Scientist: The target is the bacterial hydrogenase maturation factor HypA: MVGLWCCVHELSIAQSLVESVRAEMSGHADARVARIGLKVGDLSGVQPDALRFSFEIIVRGTELEQAALDIERVPLTCRCAACNTDFPVLDYRTCCPGCGGEAATPVSGGELQLTYLELE

The starting antibody Fv, numbered sequentially along each chain, is: VH: EVQLLESGGGLVQPGGSLRLSCAASGFSSNVLFMAWVRQAPGKGLEWVSLLIPVNGIAYYADSVKGRFTISRDNSKNTLFLQMNRLRVEDTAVYFCVRLEDVDGEPNELWGRGTLVTVSS VL: DIQMTQSPSTLSASVGDRVTMTCRASQTIDNHLAWYQQKPGKAPKLLIYQASNLLSGIPSRFSGSGSGTEFTLTISSLQPDDVATYYCQQQEDWPTFGLGTKVEIK

In silico complex, binder last:
């Protein structure tokens, strides 16, 4: 019961993920899902550990109970407004390493997407 | 805004049965659980039963296990509580409750309640 | 089950007063505590989740604090609309409510 109120957002995402996997499996009725690939960006607002826990709760007693959730974290990458260089942002510092500019826009890190299903 | 409306309450003798219904006015795509909560005269609030719609798992308070069954209509946004072998201590106002995720914040929806009286 | 003890059972104060009520759990529940407001003849309404997070749309005069076993709900300036019974609920395990604090105006 603990996970139902403490991780509302991650529970909602886990529910949507299960719906997406089921939609993808509509043409593969005889196959079982062994692994689910998911990209989670640093700016997605999703905590990977909480999402994994929420997924385990949601799939209990379903056809997906034995499926492994493979979460790939996608770091925040920004583009320097001054020199147009893409650079990874570590510890949420946005200073461009190439030119020292402080104006940058995110180009990655907002991902929340199903990337693959491994069937057996 | 989604509104919940309970029905099916009434007067019943000990040992009798009653079925409560809860209809939702509107659609929500992000329902994390549906539940029944009761409030007896002179007693506090008690969670009676909870249903997780994505996996269909139901939970029950120890006081009602084996006597009550929570379910929902597959094609309609309706929640049910089948109450069998009713006891005087089951007398209460029964509320239908729904938890939704709204941008990472819990949104609890409560109905107005329906009165169940168990009396000889 | 985790038992929740609320105090005081009744609280009388004047409009504009700061009022404080407490909730104690029989074992640690970390921050897994919610506060509800219930007016006569109506369903409970969630005010605060995870001990201190105020829901959108709830007046800022409401605040919650605490962790572990002791929790506090505070109304910084009591208003007539705040006359109600306030319940705490633990969400660490199967949820359970306290018996409530009834808030009245003198």

All structures and binding outcomes here are computed, not measured.

The first round changes heavy valine 54 to proline and heavy tyrosine 59 to serine, both in CDR-H2. How does it fare?

Colleague: It scores below the starting design, which remains the incumbent. Heavy Val54 packs against the target's helical Gln15, Val18 and Ile58, with a backbone hydrogen bond to Arg22, while heavy Tyr59 rests on target Met1. The variant has no reliable pose. Proline may distort the loop and serine may uncover Met1, but their effects can't be separated.

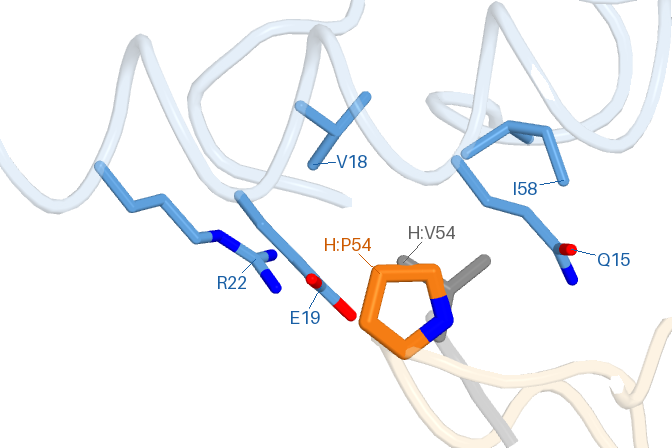
Heavy valine 54 to proline near target Gln15, Val18, Glu19, Arg22 and Ile58, with the old side chain gray, the new one orange and target residues blue. These views use one predicted model apiece and draw its polar contacts as dashes; the text follows the consensus of the predictions, so the two can differ.

Scientist: What about heavy glutamate 108 to proline, in CDR-H3?

Colleague: It scores about level with the incumbent and is not kept. Heavy Glu108 only grazes target Trp5, and proline makes no lasting contact. Heavy Pro106 picks up target Val8 and light Pro95 picks up Met1, with no evident net benefit.

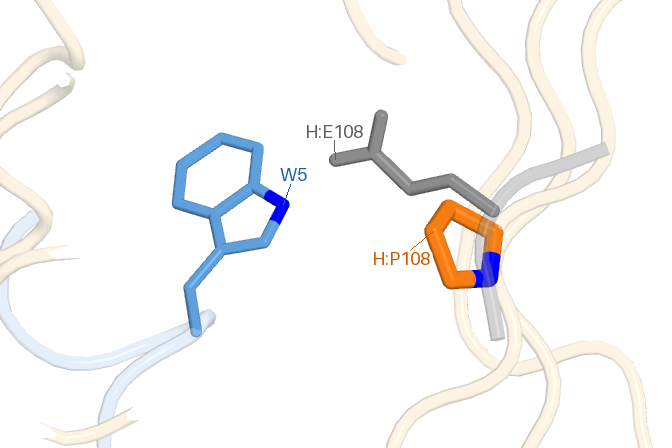
Heavy glutamate 108 to proline beside target Trp5.

Scientist: And heavy isoleucine 52 to threonine, in CDR-H2?

Colleague: The calculation disfavors it. Heavy Ile52 lies against target Leu4, and the threonine variant can't be placed with confidence. Threonine is also branched but is smaller and polar, so it probably makes a poorer partner for leucine.

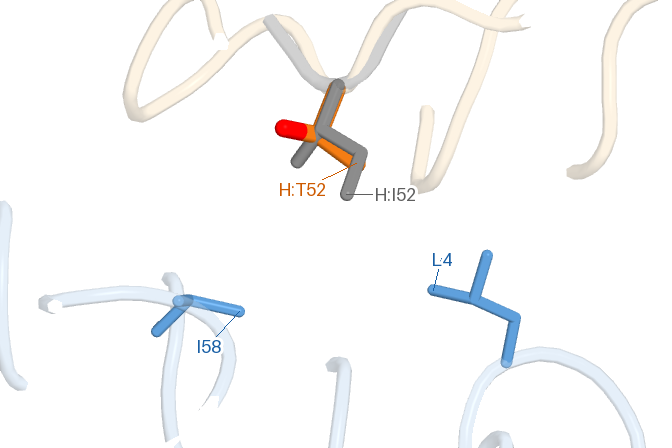
Heavy isoleucine 52 to threonine, with target Leu4 and Ile58.

Scientist: Next is heavy aspartate 101 to leucine, in CDR-H3.

Colleague: That is less likely to bind, by the model. Heavy Asp101 packs on Val8 and Ser12 of a target helix and hydrogen bonds to His9 and Ser12. The new pose is uncertain, but leucine's side chain cannot form those bonds, which plausibly explains the drop.

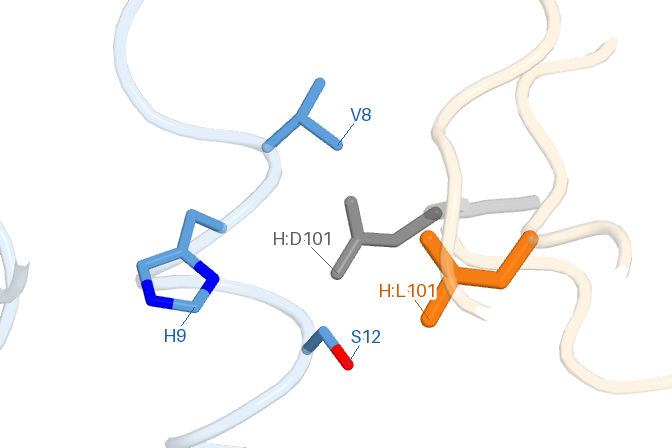
Heavy aspartate 101 to leucine, facing target Val8, His9 and Ser12.

Scientist: Suppose we change heavy asparagine 30 to leucine, in CDR-H1, and heavy glutamate 108 to leucine.

Colleague: The pair scores below the incumbent. Heavy Asn30 hydrogen bonds to target Ser12, whereas heavy Glu108 is marginal, and no dependable pose emerges with the leucines. Losing the asparagine's polar group is a reasonable suspect, though neither replacement is tested alone.

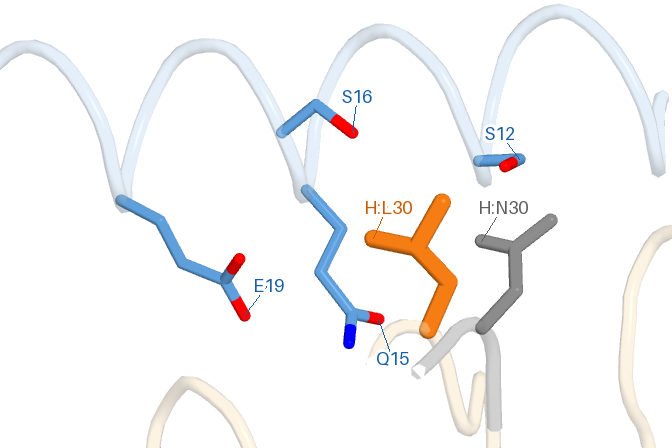
Heavy asparagine 30 to leucine near target Ser12, Gln15, Ser16 and Glu19.

Scientist: How about heavy valine 54 to serine with light proline 95 to leucine, in CDR-L3?

Colleague: This round is disfavored by the calculation, and the binding mode is unresolved. Serine would offer target Val18 and Ile58 less nonpolar surface than valine does. Light Pro95 packs on target Trp5 and probably helps shape its own loop, so either change could be responsible.

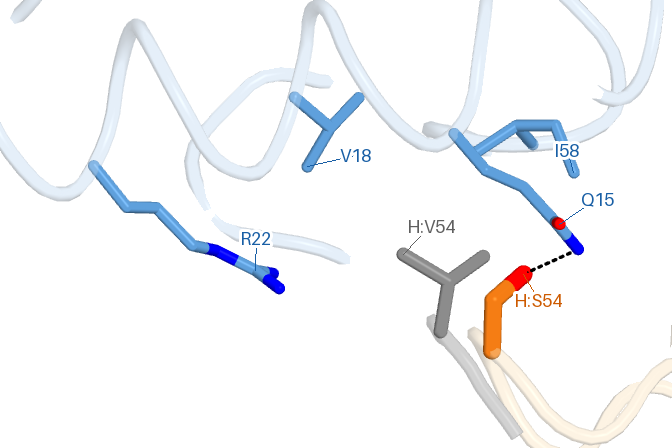
Heavy valine 54 to serine among target Gln15, Val18, Arg22 and Ile58.

Scientist: Now heavy aspartate 101 to glutamate and heavy glycine 104 to serine, both in CDR-H3.

Colleague: Together they score above the incumbent, and both are carried forward. Heavy Glu101 keeps the hydrogen bonds to target His9 and Ser12 and the packing on Val8 and Ser12, and now packs on His9 too. Heavy Ser104 also settles against His9, which glycine only brushed, and heavy Phe33 gains target Leu4. A longer acid and a small added side chain seem to enclose the histidine better, though the credit belongs to the pair.

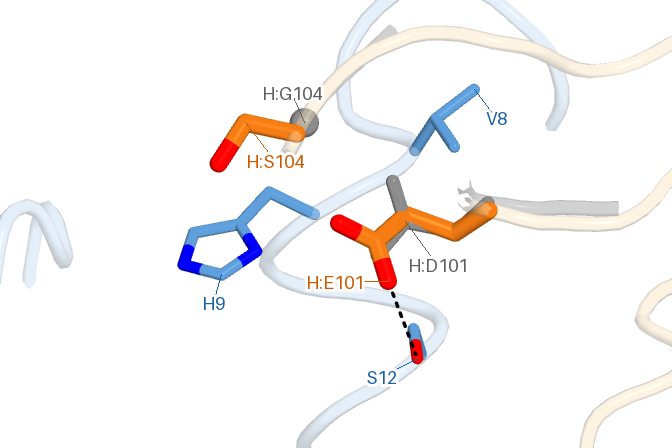
Heavy aspartate 101 to glutamate and glycine 104 to serine, with target Val8, His9 and Ser12.

Scientist: From there, what do heavy phenylalanine 33 to proline, in CDR-H1, and heavy leucine 50 to valine, in CDR-H2, do?

Colleague: They score far below the new incumbent. Heavy Phe33 covers Leu4 and Trp5 in the target's N-terminal loop, and heavy Leu50 also meets Leu4. The model finds no convincing placement afterward. Removing an aromatic ring and constraining the backbone could be costly, but this round can't apportion the loss.

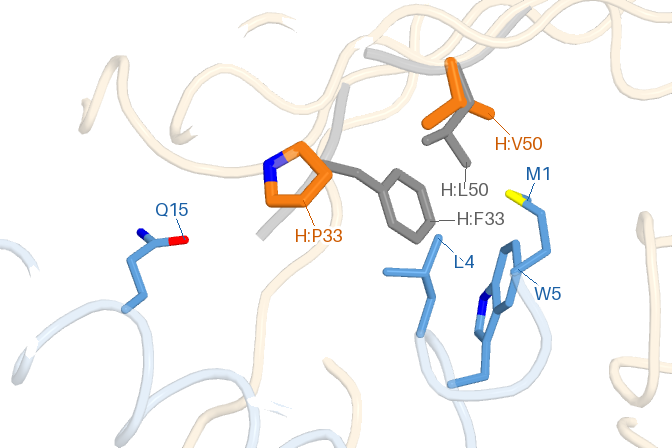
Heavy phenylalanine 33 to proline and leucine 50 to valine, laid onto the earlier pose with target Met1, Leu4, Trp5 and Gln15.

Scientist: Take heavy proline 106 to methionine, in CDR-H3, with light glutamate 92 to phenylalanine, in CDR-L3.

Colleague: By the model, that is much less likely to bind. In the incumbent, heavy Pro106 sits against target Val8 and light Glu92 hardly reaches Val2. With the variant's pose in doubt, I can only suggest that methionine loosens CDR-H3 or that the bulky phenylalanine fits poorly.

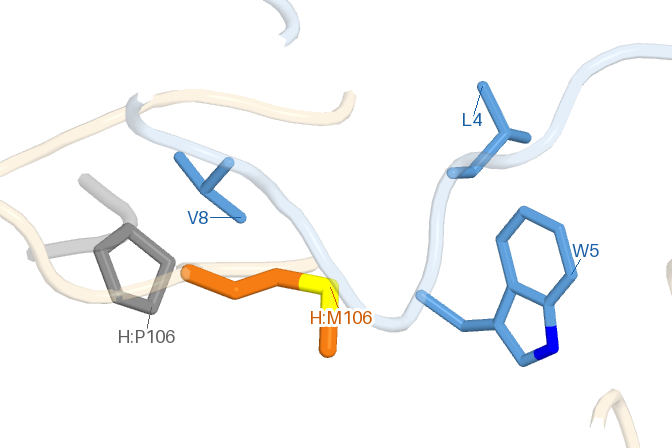
Heavy proline 106 to methionine near target Leu4, Trp5 and Val8.

Scientist: And heavy leucine 50 to threonine with heavy proline 106 to leucine?

Colleague: The calculation strongly disfavors them, and gives no trustworthy pose. Threonine puts a hydroxyl where leucine met target Leu4, while leucine replaces the rigid ring beside target Val8. Both rounds that remove heavy Pro106 fall sharply, hinting that it matters, but each includes another replacement.

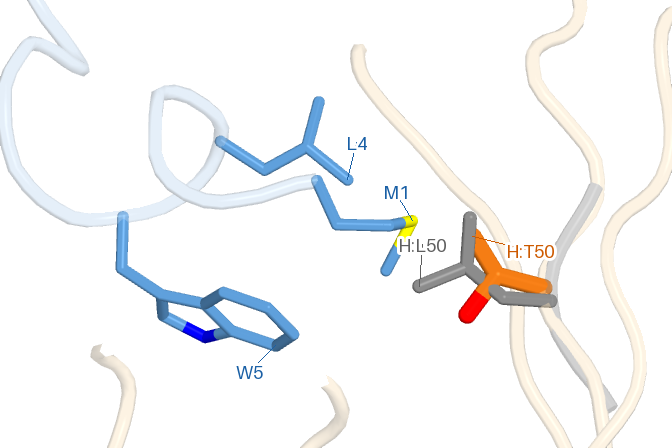
Heavy leucine 50 to threonine, overlaid on the earlier pose with target Met1, Leu4 and Trp5.

Scientist: What happens with heavy valine 54 to isoleucine?

Colleague: It is favored by the calculation and becomes the incumbent. Valine, in the preceding design, packs on target Gln15 and Ile58. Isoleucine keeps those and reaches Val18, though the backbone bond to Arg22 goes. Heavy Leu32 trades target Val8 for Gln15, heavy Leu50 regains Trp5, heavy Asn55 bonds to the Arg60 backbone, and heavy Glu108 loses a hydrogen bond to Trp5. The extra carbon likely fills this largely nonpolar patch better, consistent with the earlier proline and serine results.

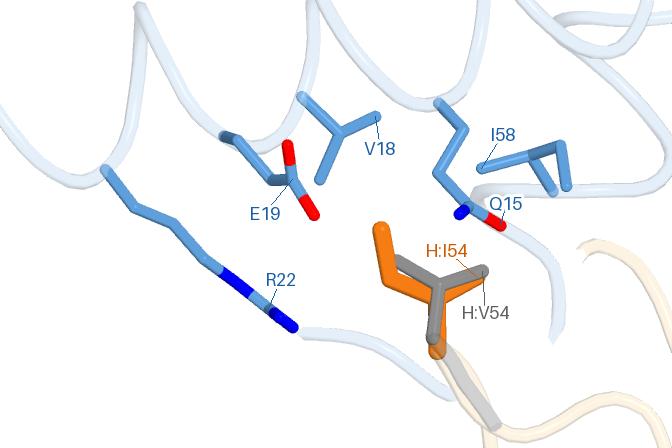
Heavy valine 54 to isoleucine, with target Gln15, Val18, Glu19, Arg22 and Ile58.

Scientist: Then heavy tyrosine 59 to tryptophan and heavy glutamate 101 to glutamine?

Colleague: That scores well below the incumbent, without a credible pose. Glutamine has glutamate's reach but lacks its charge, which may weaken the bonds to target His9 and Ser12. That would agree with the leucine result here, although tryptophan could also crowd target Met1, where tyrosine fits.

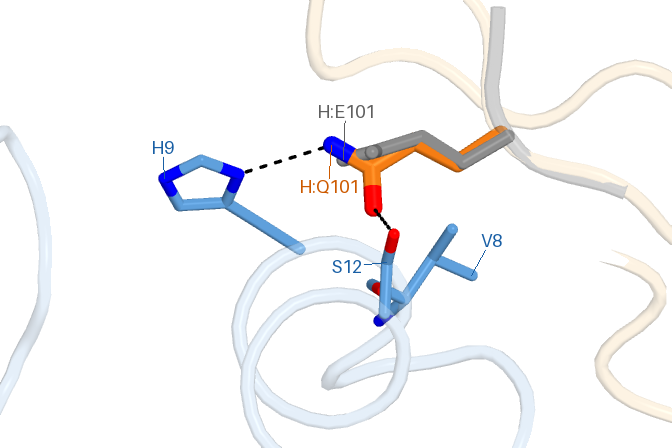
Heavy glutamate 101 to glutamine, facing target Val8, His9 and Ser12.

Scientist: Consider heavy leucine 32 to proline, in CDR-H1, with heavy isoleucine 52 to leucine.

Colleague: The model makes this far less likely to bind. Heavy Leu32 lies along the target helix at Leu11, Ser12 and Gln15, and heavy Ile52 contacts Leu4. The variant's placement is unclear. Proline would shorten the reach to the helix, and leucine's different branching might alter the fit against Leu4.

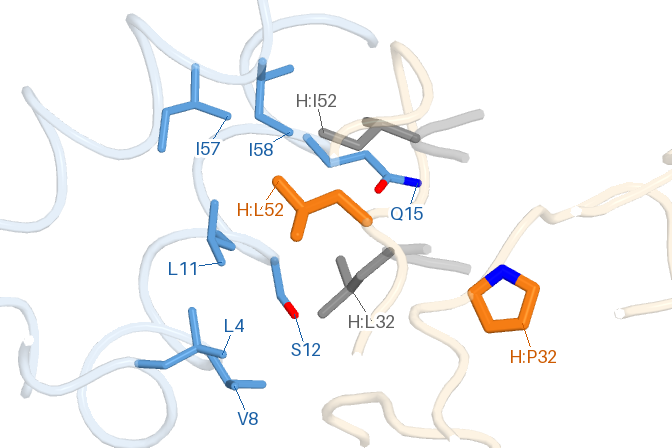
Heavy leucine 32 to proline and isoleucine 52 to leucine, with target Leu4, Val8, Leu11, Ser12, Gln15, Ile57 and Ile58.

Scientist: What of heavy leucine 50 to valine with light aspartate 93 to asparagine, in CDR-L3?

Colleague: This pair is favored, and both replacements join the incumbent. Heavy Val50 gives up target Leu4 but keeps Trp5. Light Asn93 loses aspartate's hydrogen bond to the target's Met1 backbone and only skims Met1 and Val2. Meanwhile, light Gln91 gains target Cys6 and light Trp94 gains Trp5. The target's loop may be settling closer to the light chain, though neither replacement is isolated. Since valine is acceptable here, its earlier partner, heavy Pro33, looks the likelier cause of that drop.

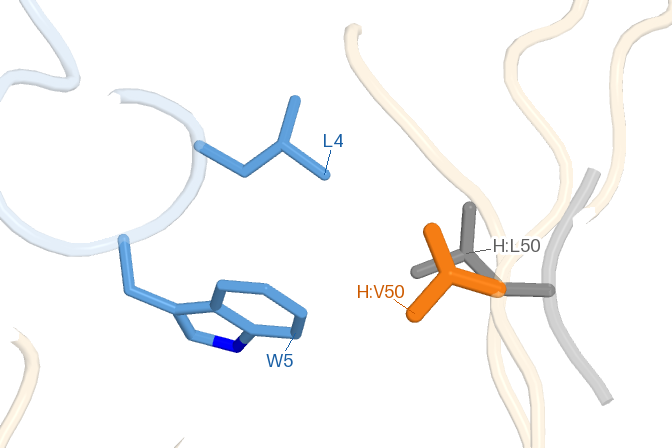
Heavy leucine 50 to valine beside target Leu4 and Trp5.

Scientist: And heavy leucine 32 to proline by itself?

Colleague: It scores far below the incumbent and yields no firm pose. Proline probably forfeits leucine's packing on target Leu11, Ser12 and Gln15, and may bend CDR-H1. It could account for the earlier paired loss, leaving the effect of heavy Leu52 unknown.

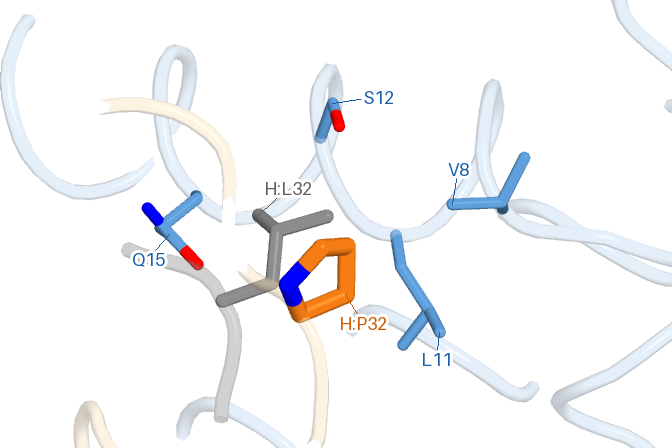
Heavy leucine 32 to proline, with target Val8, Leu11, Ser12 and Gln15.

Scientist: How do heavy phenylalanine 33 to aspartate and light glutamine 50 to phenylalanine, in CDR-L2, fare?

Colleague: They are heavily disfavored by the calculation, with no well-defined pose. Aspartate would put a charge against target Leu4 and Trp5, where an aromatic ring packs. Phenylalanine's side chain can't reproduce light Gln50's hydrogen bond to the target's Cys6 backbone. Either mismatch could contribute.

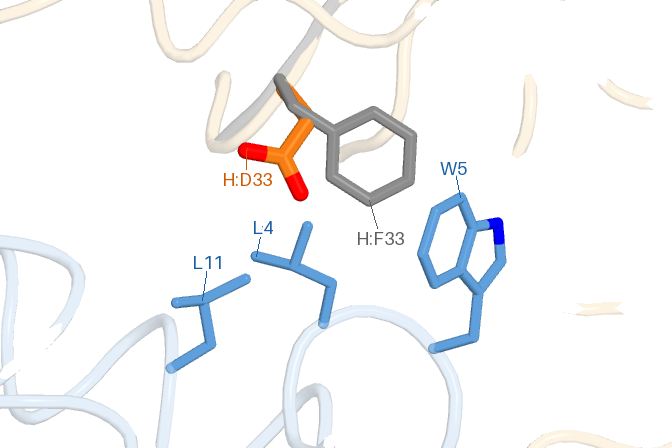
Heavy phenylalanine 33 to aspartate, superimposed on the earlier pose with target Leu4, Trp5 and Leu11.

Scientist: Which design comes out best overall?

Colleague: The one with heavy Val50, Ile54, Glu101 and Ser104 and light Asn93. It scores far above the start, and its predicted interface is moderately confident. Its sequence is: VH: EVQLLESGGGLVQPGGSLRLSCAASGFSSNVLFMAWVRQAPGKGLEWVSVLIPINGIAYYADSVKGRFTISRDNSKNTLFLQMNRLRVEDTAVYFCVRLEEVDSEPNELWGRGTLVTVSS VL: DIQMTQSPSTLSASVGDRVTMTCRASQTIDNHLAWYQQKPGKAPKLLIYQASNLLSGIPSRFSGSGSGTEFTLTISSLQPDDVATYYCQQQENWPTFGLGTKVEIK

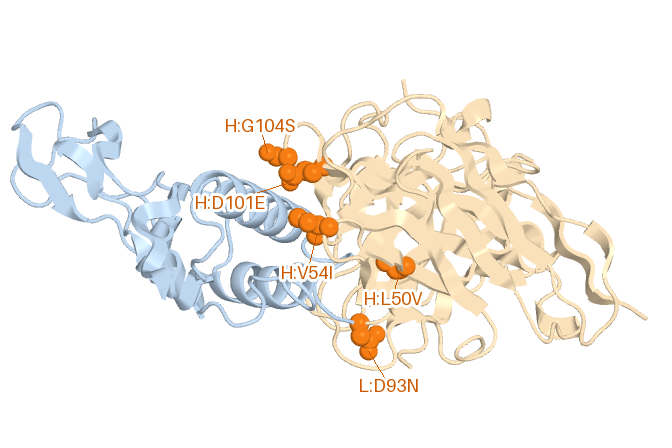
The final complex, with the target pale blue, the binder pale orange and side chains that differ from the start as orange spheres.

Scientist: So what does this target want from a binder?

Colleague: The predictions favor a mostly nonpolar cradle for target Leu4 and Trp5, built from heavy Phe33, Trp47, Val50 and Ile52 and light Gln91, Trp94 and Pro95, with heavy Tyr59 on Met1. Along the target's helices, they favor leucine at heavy 32, isoleucine at heavy 54 against Val18 and Ile58, and proline at heavy 106 against Val8.

Polar groups fit where they have partners: an acid at heavy 101 for target His9 and Ser12, best as glutamate alongside heavy Ser104, and amides at heavy 55 and light 50 for the target's backbone.

The clearest things to avoid are proline at heavy 32, threonine at heavy 52 and leucine at heavy 101, each disfavored alone. On the weaker evidence of paired replacements, the predictions also discourage losing heavy Phe33 or Pro106, putting serine or proline at heavy 54, and neutralizing heavy Glu101.